The starting design is a 65-residue minibinder that lays its fourth strand alongside a strand of its target, large ribosomal subunit protein mL53 from Chironomidae. All structures and binding effects here are computed rather than measured, and may be mistaken.

Target: MSVKFYGRVVRIGGIATAISNQIKLINFKGVKRVNVKFDPFDEKADIARNYLFYISSPKINETNPNCVIKTDVICNRERPTISFQLIPQVQEAAKIKTVKIELENLSMLELLTATNQHISALAPKETVSSSLKTKSEKKRASGGRRK

Starting design: PDRVVLEKGNRRIVGEREEAFDGGRSIIHLYIEDKNGDVTQLIITYRKIRSYDELRALVEEYLNQ

The predicted pose of the binder on its target:
């Protein structure tokens, strides 16, 4: 990603860059519903809040516009969690109905990484194959050169 | 990889442990199975456990919920 040349576009640095890279990989195509459960006054609420902000972005919405994101605001001492209900196609393939990530003891980067490892990885693979073919076609056809 | 399987009544939980990148915690995968052997839920939690006995105790904790 290069907006203008300022001399370090090839360097990946810092936790913010690592977080951004993980967000780019999120794919909810295999997810029917995401339920974010947390107490807004809890010490760990910021992680849940920021996760909601990230997954509500247009880029992630494009991976699955039908995915419902729900927030359960609690007022007790229950530990915060993120629950994912998988679509039936993925449930049959993975033999798992839901995935729950407990947020206690997690950093934001760890939460996003776990999301990619266990949720994005379950996305139906046909889209990935199509992306590879499409990317190759764009590389040869786009740019206004010989068609 | 450390792996524990416990059953109680109609519930079966498979716990799997792997070391987190920081080396001080473990990533625990808990596969909750119903009486038909279908996984109803996968729970992912980070805990400071390093031994088989600690993993077994953790799985028992979830099994008794």
């Amino acid at each position: 990603m290069s907006v203008k040349f300022y001399g370090r576009v090839v360097r990946i640095g810092g936790i913010a860059t690592a977080i951004s890279n993980q967000i780019k990989l999120i794919n909810f195509k295999g997810v029917k519903r995401v339920n974010v459960k947390f107490d807004p006054f809890d010490e760990k609420a910021d992680i849940a809040r920021n996760y909601l902000f990230y997954i509500s972005s247009p880029k992630i919405n494009e991976t699955n516009p039908n995915c419902v994101i729900k927030t359960d605001v609690i007022c007790n001492r229950e530990r915060p969690t993120i629950s994912f209900q998988l679509i039936p196609q993925v449930q049959e393939a993975a033999k798992i109905k839901t995935v729950k990530i407990e947020l206690e003891n997690l950093s934001m980067l760890e939460l996003l990484t776990a999301t990619n490892q266990h949720i994005s990885a379950l996305a139906p693979k046909e889209t990935v194959s199509s992306s590879l073919k499409t990317k190759s076609e764009k590389k040869r056809a786009s740019g206004g050169r010989r068609k | 990889p450390d792996r524990v399987v416990l059953e109680k009544g109609n519930r079966r939980i498979v716990g799997e442990r792997e070391e987190a990148f920081d080396g001080g915690r473990s990533i625990i995968h808990l596969y909750i199975e119903d009486k038909n052997g279908d996984v109803t839920q996968l729970i992912i939690t980070y805990r400071k456990i390093r031994s088989y006995d600690e993993l077994r105790a953790l799985v028992e904790e979830y099994l008794n919920q």

Binder residues V39, T40, L42 and I44 form backbone hydrogen bonds along target K97 to E102. Binder L42, I44 and Y46 cover hydrophobic target side chains, while Q41, I43, T45 and R47 meet the charged K100 and E102. Below, positions up to 65 are the binder's, and higher ones are the target's.

## Mutant 1

Q: Do H29D, I43S, T45Y and Y46V together weaken or strengthen binding?

A: They greatly weaken predicted binding. The strand slips: S43 takes over I44's backbone bonds, and Y45 replaces Y46 against target L106. V46 is left without a steady partner, and D29 loses the histidine's hydrogen bond to target H118.

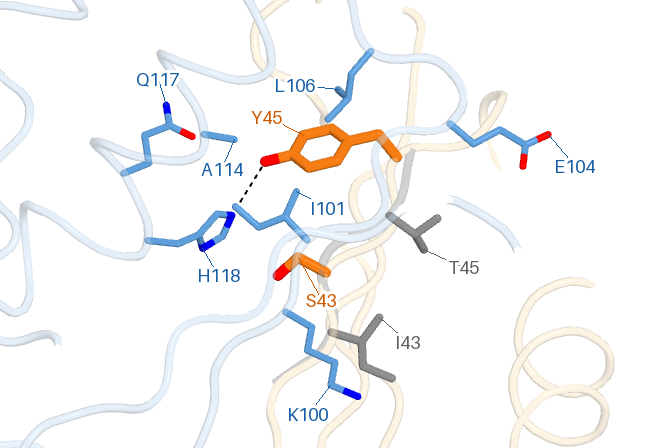
T45Y and I43S near target K100, L106 and H118, with old side chains gray, new ones orange and target residues blue. Each close-up shows one of several predicted models, with close polar atoms joined by dashes; the text follows the consensus of the predictions, so the two can differ.

## Mutant 2

Q: Is complex formation favoured or disfavoured by I43E, I44K, T45N and Y46N?

A: Strongly disfavoured in the prediction, which finds no reliable placement. Polar replacements probably suit target I101 and L106 poorly, though no single mutation can be blamed.

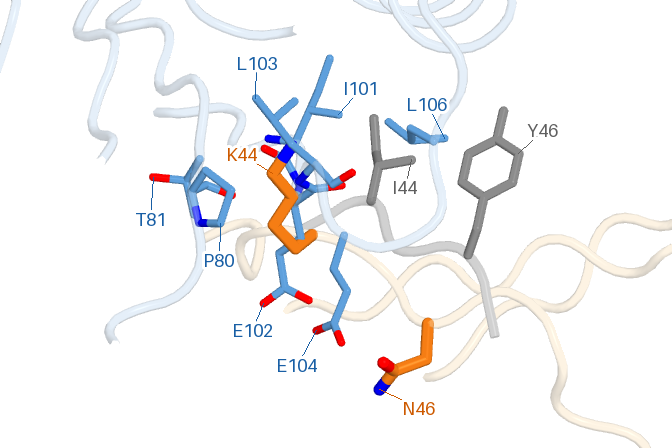
I44K and Y46N laid onto the earlier pose, near target I101, E102 and L106.

## Mutant 3

Q: How does the T40I, I43Y mutant compare in affinity with the best design so far?

A: It is predicted to fall short. The backbone at position 40 bonds to target K97 instead of T98. Y43 hydrogen-bonds to K100 but gives up isoleucine's contact with E102.

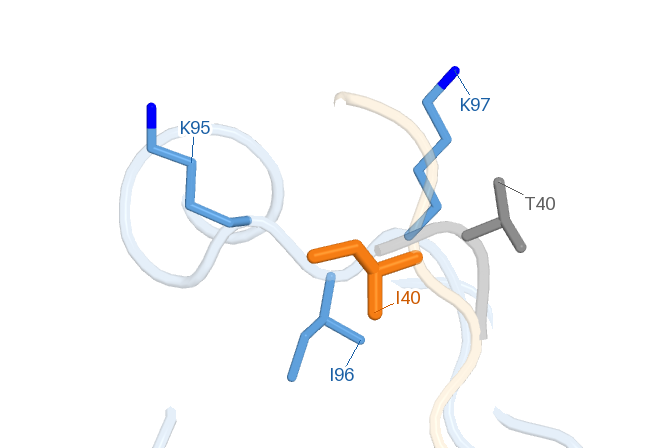
T40I beside target K95, I96 and K97.

## Mutant 4

Q: Do L42Q, I44Q, R47S and Y62H weaken or strengthen binding?

A: Modelled binding weakens sharply, and no dependable pose emerges. Glutamines replace the hydrophobic side chains covering target I96, V99 and I101, while two partners of E102 are also replaced. Either change could matter.

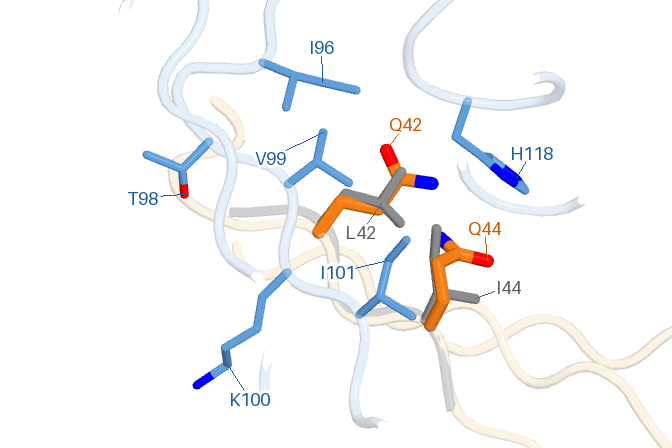
I44Q and L42Q laid onto the earlier pose, near target I96, V99 and I101.

## Mutant 5

Q: Do Y31H and V39E favour or disfavour the complex?

A: Neither; the prediction is about level, and the starting design stays. E39 loses valine's contact with target I96 and its backbone bond to K97. Binder D38 and T40 pick up hydrogen bonds to K97, perhaps compensating. Position 31 only grazes I96 either way.

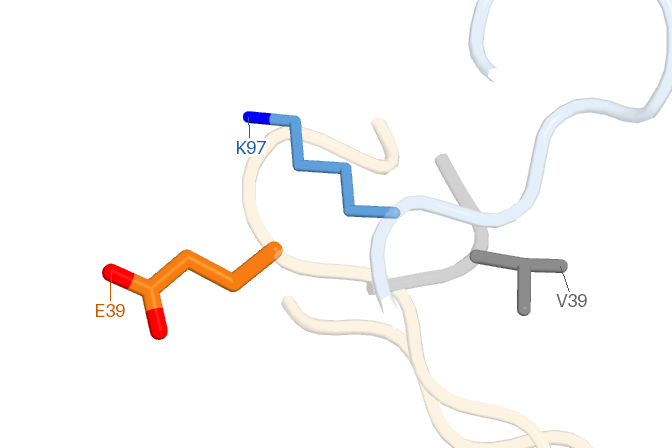
V39E beside target K97, with the old binder laid onto the new pose.

## Mutant 6

Q: How does affinity with Q41E and L42H compare with the best design so far?

A: It is predicted to be higher, and both mutations are carried forward. E41 adds a salt bridge to target K100 and rests against T98, while H42 preserves leucine's contacts. Charge pairing is the likely gain, although Q41E is never tested alone.

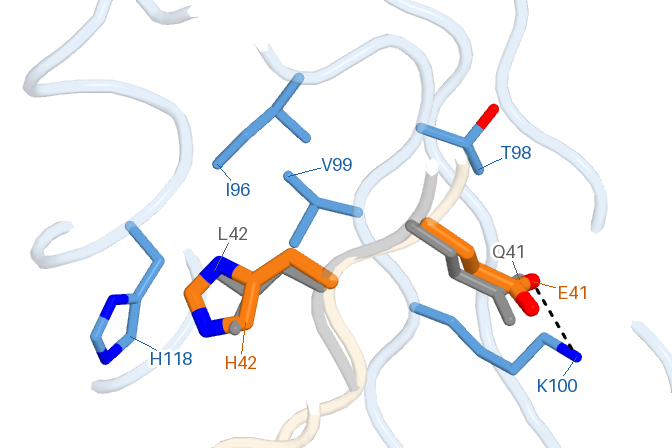
L42H and Q41E against target I96, T98, V99 and K100.

## Mutant 7

Q: Do F21Y and Y46A weaken or strengthen binding?

A: They weaken predicted binding. Alanine cannot reach target L106 as the tyrosine ring does, and Y21 finds no lasting partner. The binder shifts, and E41 no longer nestles against target T98 and K100.

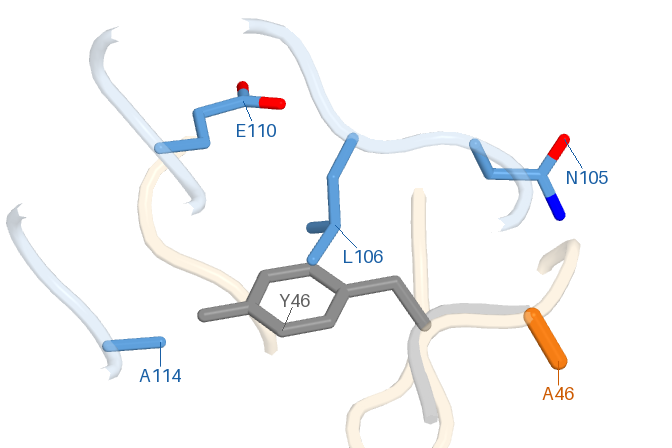
Y46A near target N105, L106 and E110.

## Mutant 8

Q: Is complex formation favoured or disfavoured by D22P and Y46A?

A: Disfavoured, as modelled. P22 removes a negative charge near target E110, yet the L106 contact again disappears and the binder shifts. The resemblance to mutant 7 points to their shared mutation, Y46A.

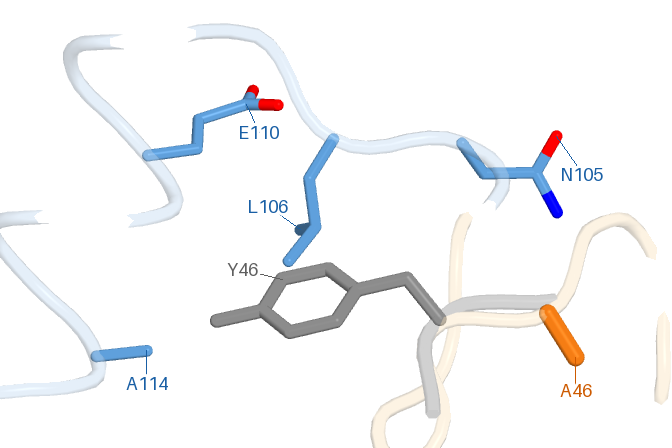
Y46A beside target N105, L106 and A114.

## Mutant 9

Q: How does the I43Y, R47E, Y62W, Q65E mutant compare with the best design so far?

A: Its computed affinity falls far short. Target E102 loses its salt bridge from R47 and hydrogen bond from Y62. The strand slips, putting Y43 in I44's place against target I101 and H118.

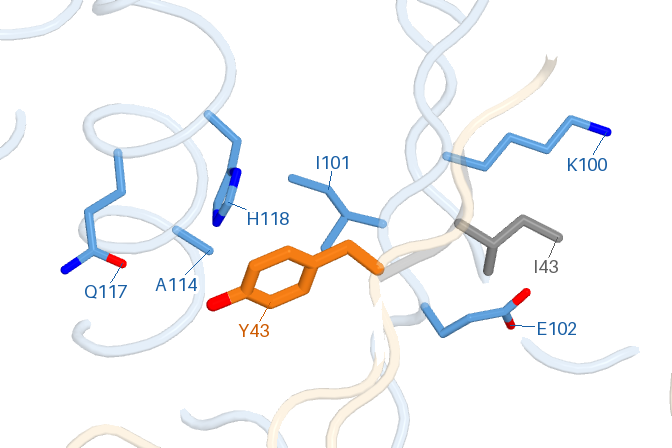
I43Y among target I101, A114 and H118.

## Mutant 10

Q: Do F21L, H29Y, I44V and Y46N weaken or strengthen binding?

A: They are predicted to weaken it greatly. Y29 meets target H118 and N46 hydrogen-bonds to N105, but the shorter V44 no longer reaches I101. Reduced hydrophobic cover at positions 44 and 46 may outweigh the additions.

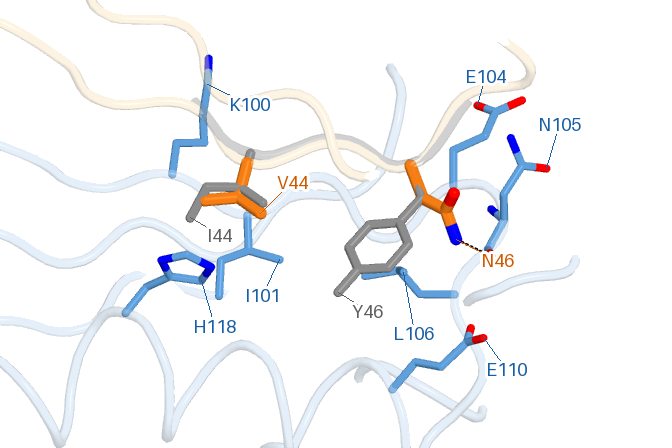
I44V and Y46N near target I101, N105 and L106.

## Mutant 11

Q: Do Y31V and I44T favour or disfavour the complex?

A: They strongly disfavour it in the prediction. V31 loses contact with target I96. T44 keeps its backbone bonds and hydrogen-bonds to H118, but lets go of I101. A polar bond seems a poor exchange for that nonpolar packing.

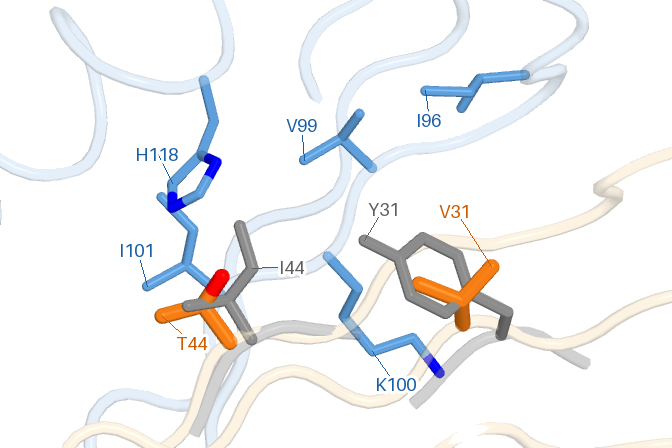
I44T and Y31V near target I96, I101 and H118.

## Mutant 12

Q: Where do T40D and I43Q leave affinity, relative to the best design so far?

A: Far lower, by prediction, with no trustworthy pose whose contacts could explain it. Threonine and isoleucine are β-branched and suit strands, so replacing both may destabilize the pairing edge.

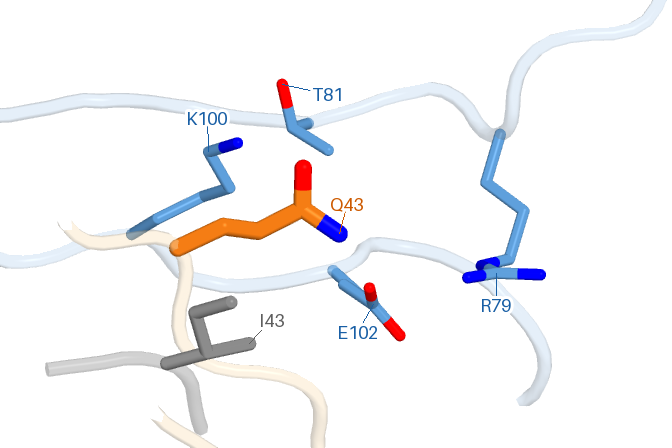
I43Q laid onto the earlier pose, near target K100 and E102.

## Mutant 13

Q: Do I43F, Y46A, E61R and Y62F weaken or strengthen binding?

A: Computed binding is much weaker. The binder shifts, bringing F43 against target I101 and H118. A46 loses target L106, R61 loses glutamate's salt bridge to R79, and F62 lacks the hydroxyl that bonds to E102.

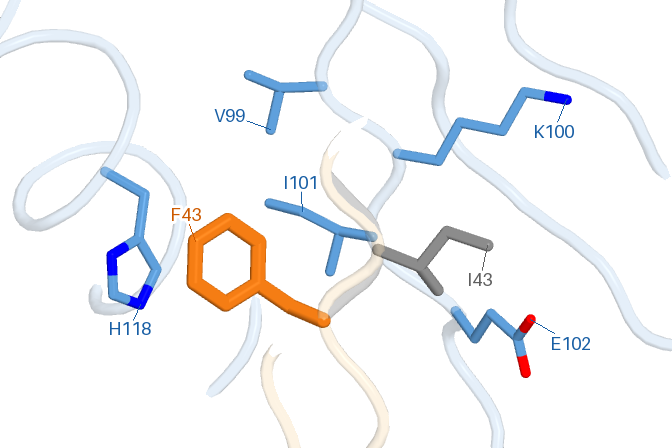
I43F among target V99, I101 and H118.

## Mutant 14

Q: Is complex formation favoured or disfavoured by E41R and I44L?

A: Heavily disfavoured, as modelled. R41 puts a positive charge beside target K100 in place of a salt bridge. L44 keeps isoleucine's contacts, so repulsion is the likelier cause, though leucine's different shape may contribute.

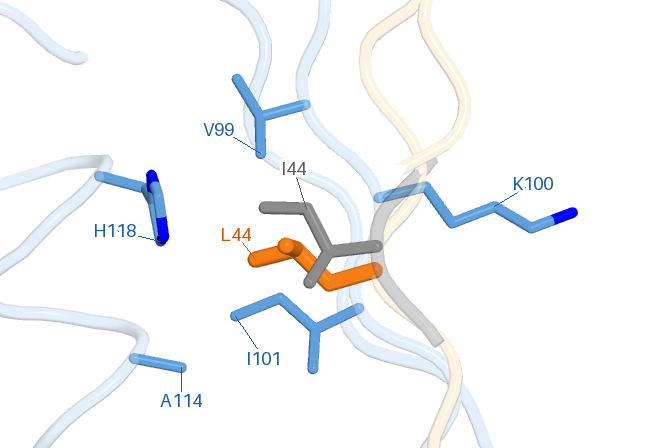
I44L beside target V99, I101 and H118.

## Mutant 15

Q: How does the Y31W, H42T mutant compare with the best design so far?

A: Its predicted affinity is far lower. T42 keeps the backbone bonds but loses contact with target I96 and V99, while W31 only brushes I96. Strand pairing apparently needs side-chain packing to support it.

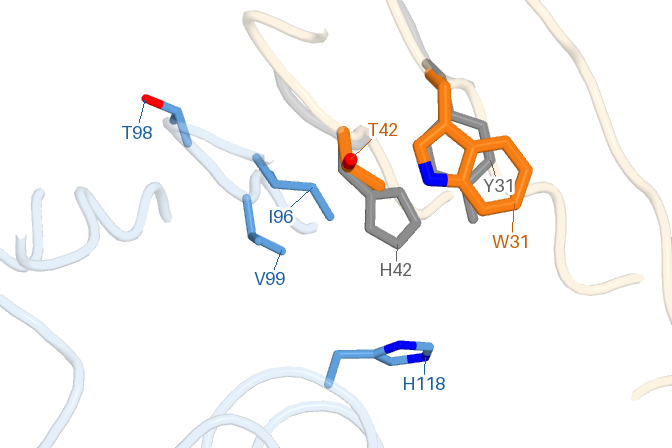
H42T and Y31W near target I96, T98 and V99.

## Mutant 16

Q: Do P1H, A20L, V39T and T45M weaken or strengthen binding?

A: They strengthen predicted binding, and all four are carried forward. T39 extends the backbone pairing to target K95, while M45 lies against E102 without threonine's hydrogen bond. L20 merely skims E110, and H1 has no stable contact. Binder Y46 gains contacts with N105 and E110, and D22 no longer crowds E110 with like charge. Better seating at both ends of the strand may explain the gain, but no mutation is isolated.

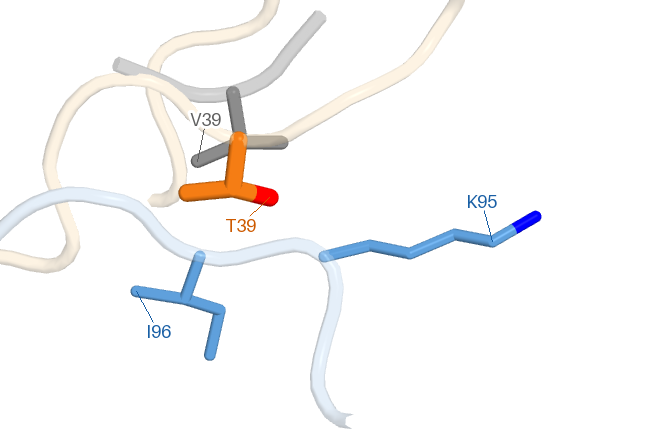
V39T beside target K95 and I96.

## Mutant 17

Q: Do L20V, T39N, I44E and R47D favour or disfavour the complex?

A: The prediction strongly disfavours it and settles on no convincing pose. In the earlier arrangement, E44 would press a charge against target I101, and D47 would probably repel E102.

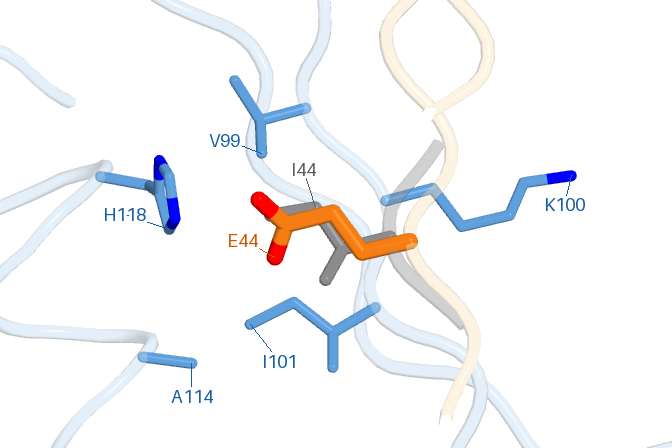
I44E laid onto the earlier pose, near target V99, I101 and H118.

## What the target wants

The best design overall is mutant 16, carrying P1H, A20L, V39T, Q41E, L42H and T45M. It is predicted to bind better than the start, with a confidently modelled interface.

Final design: HDRVVLEKGNRRIVGEREELFDGGRSIIHLYIEDKNGDTTEHIIMYRKIRSYDELRALVEEYLNQ

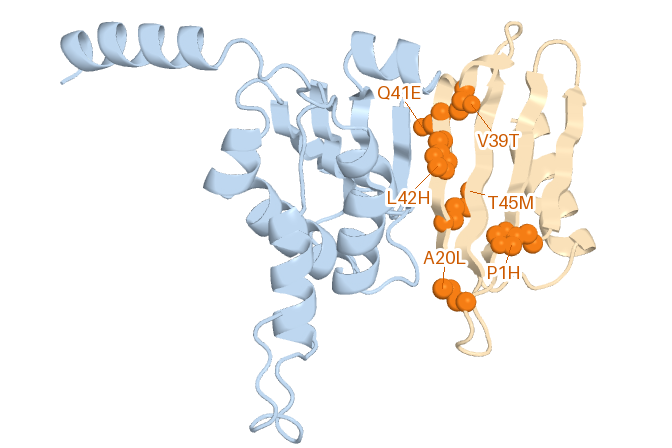
The final complex, with the target pale blue, the binder pale orange and side chains that differ from the start as orange spheres.

The predictions favour a binder strand, positions 39 to 44, paired with the target's backbone from K95 to E102. They favour isoleucine at 44 against I101 and H118, tyrosine at 46 over L106, and a side chain at 42 large enough to reach V99, such as histidine or leucine. Around these, binder E41 complements target K100, R47 and Y62 engage E102, and R25 pairs with E110. Threonine at 39 and methionine at 45 are accommodated well.

The predictions argue against shortening 44 or 46, making 44 polar, and placing like charges beside K100 or E102. They also favour keeping T40 and I43, since mutants that change 43 often slip or lose their pose. Because every mutant combines mutations, these preferences for individual positions remain inferences.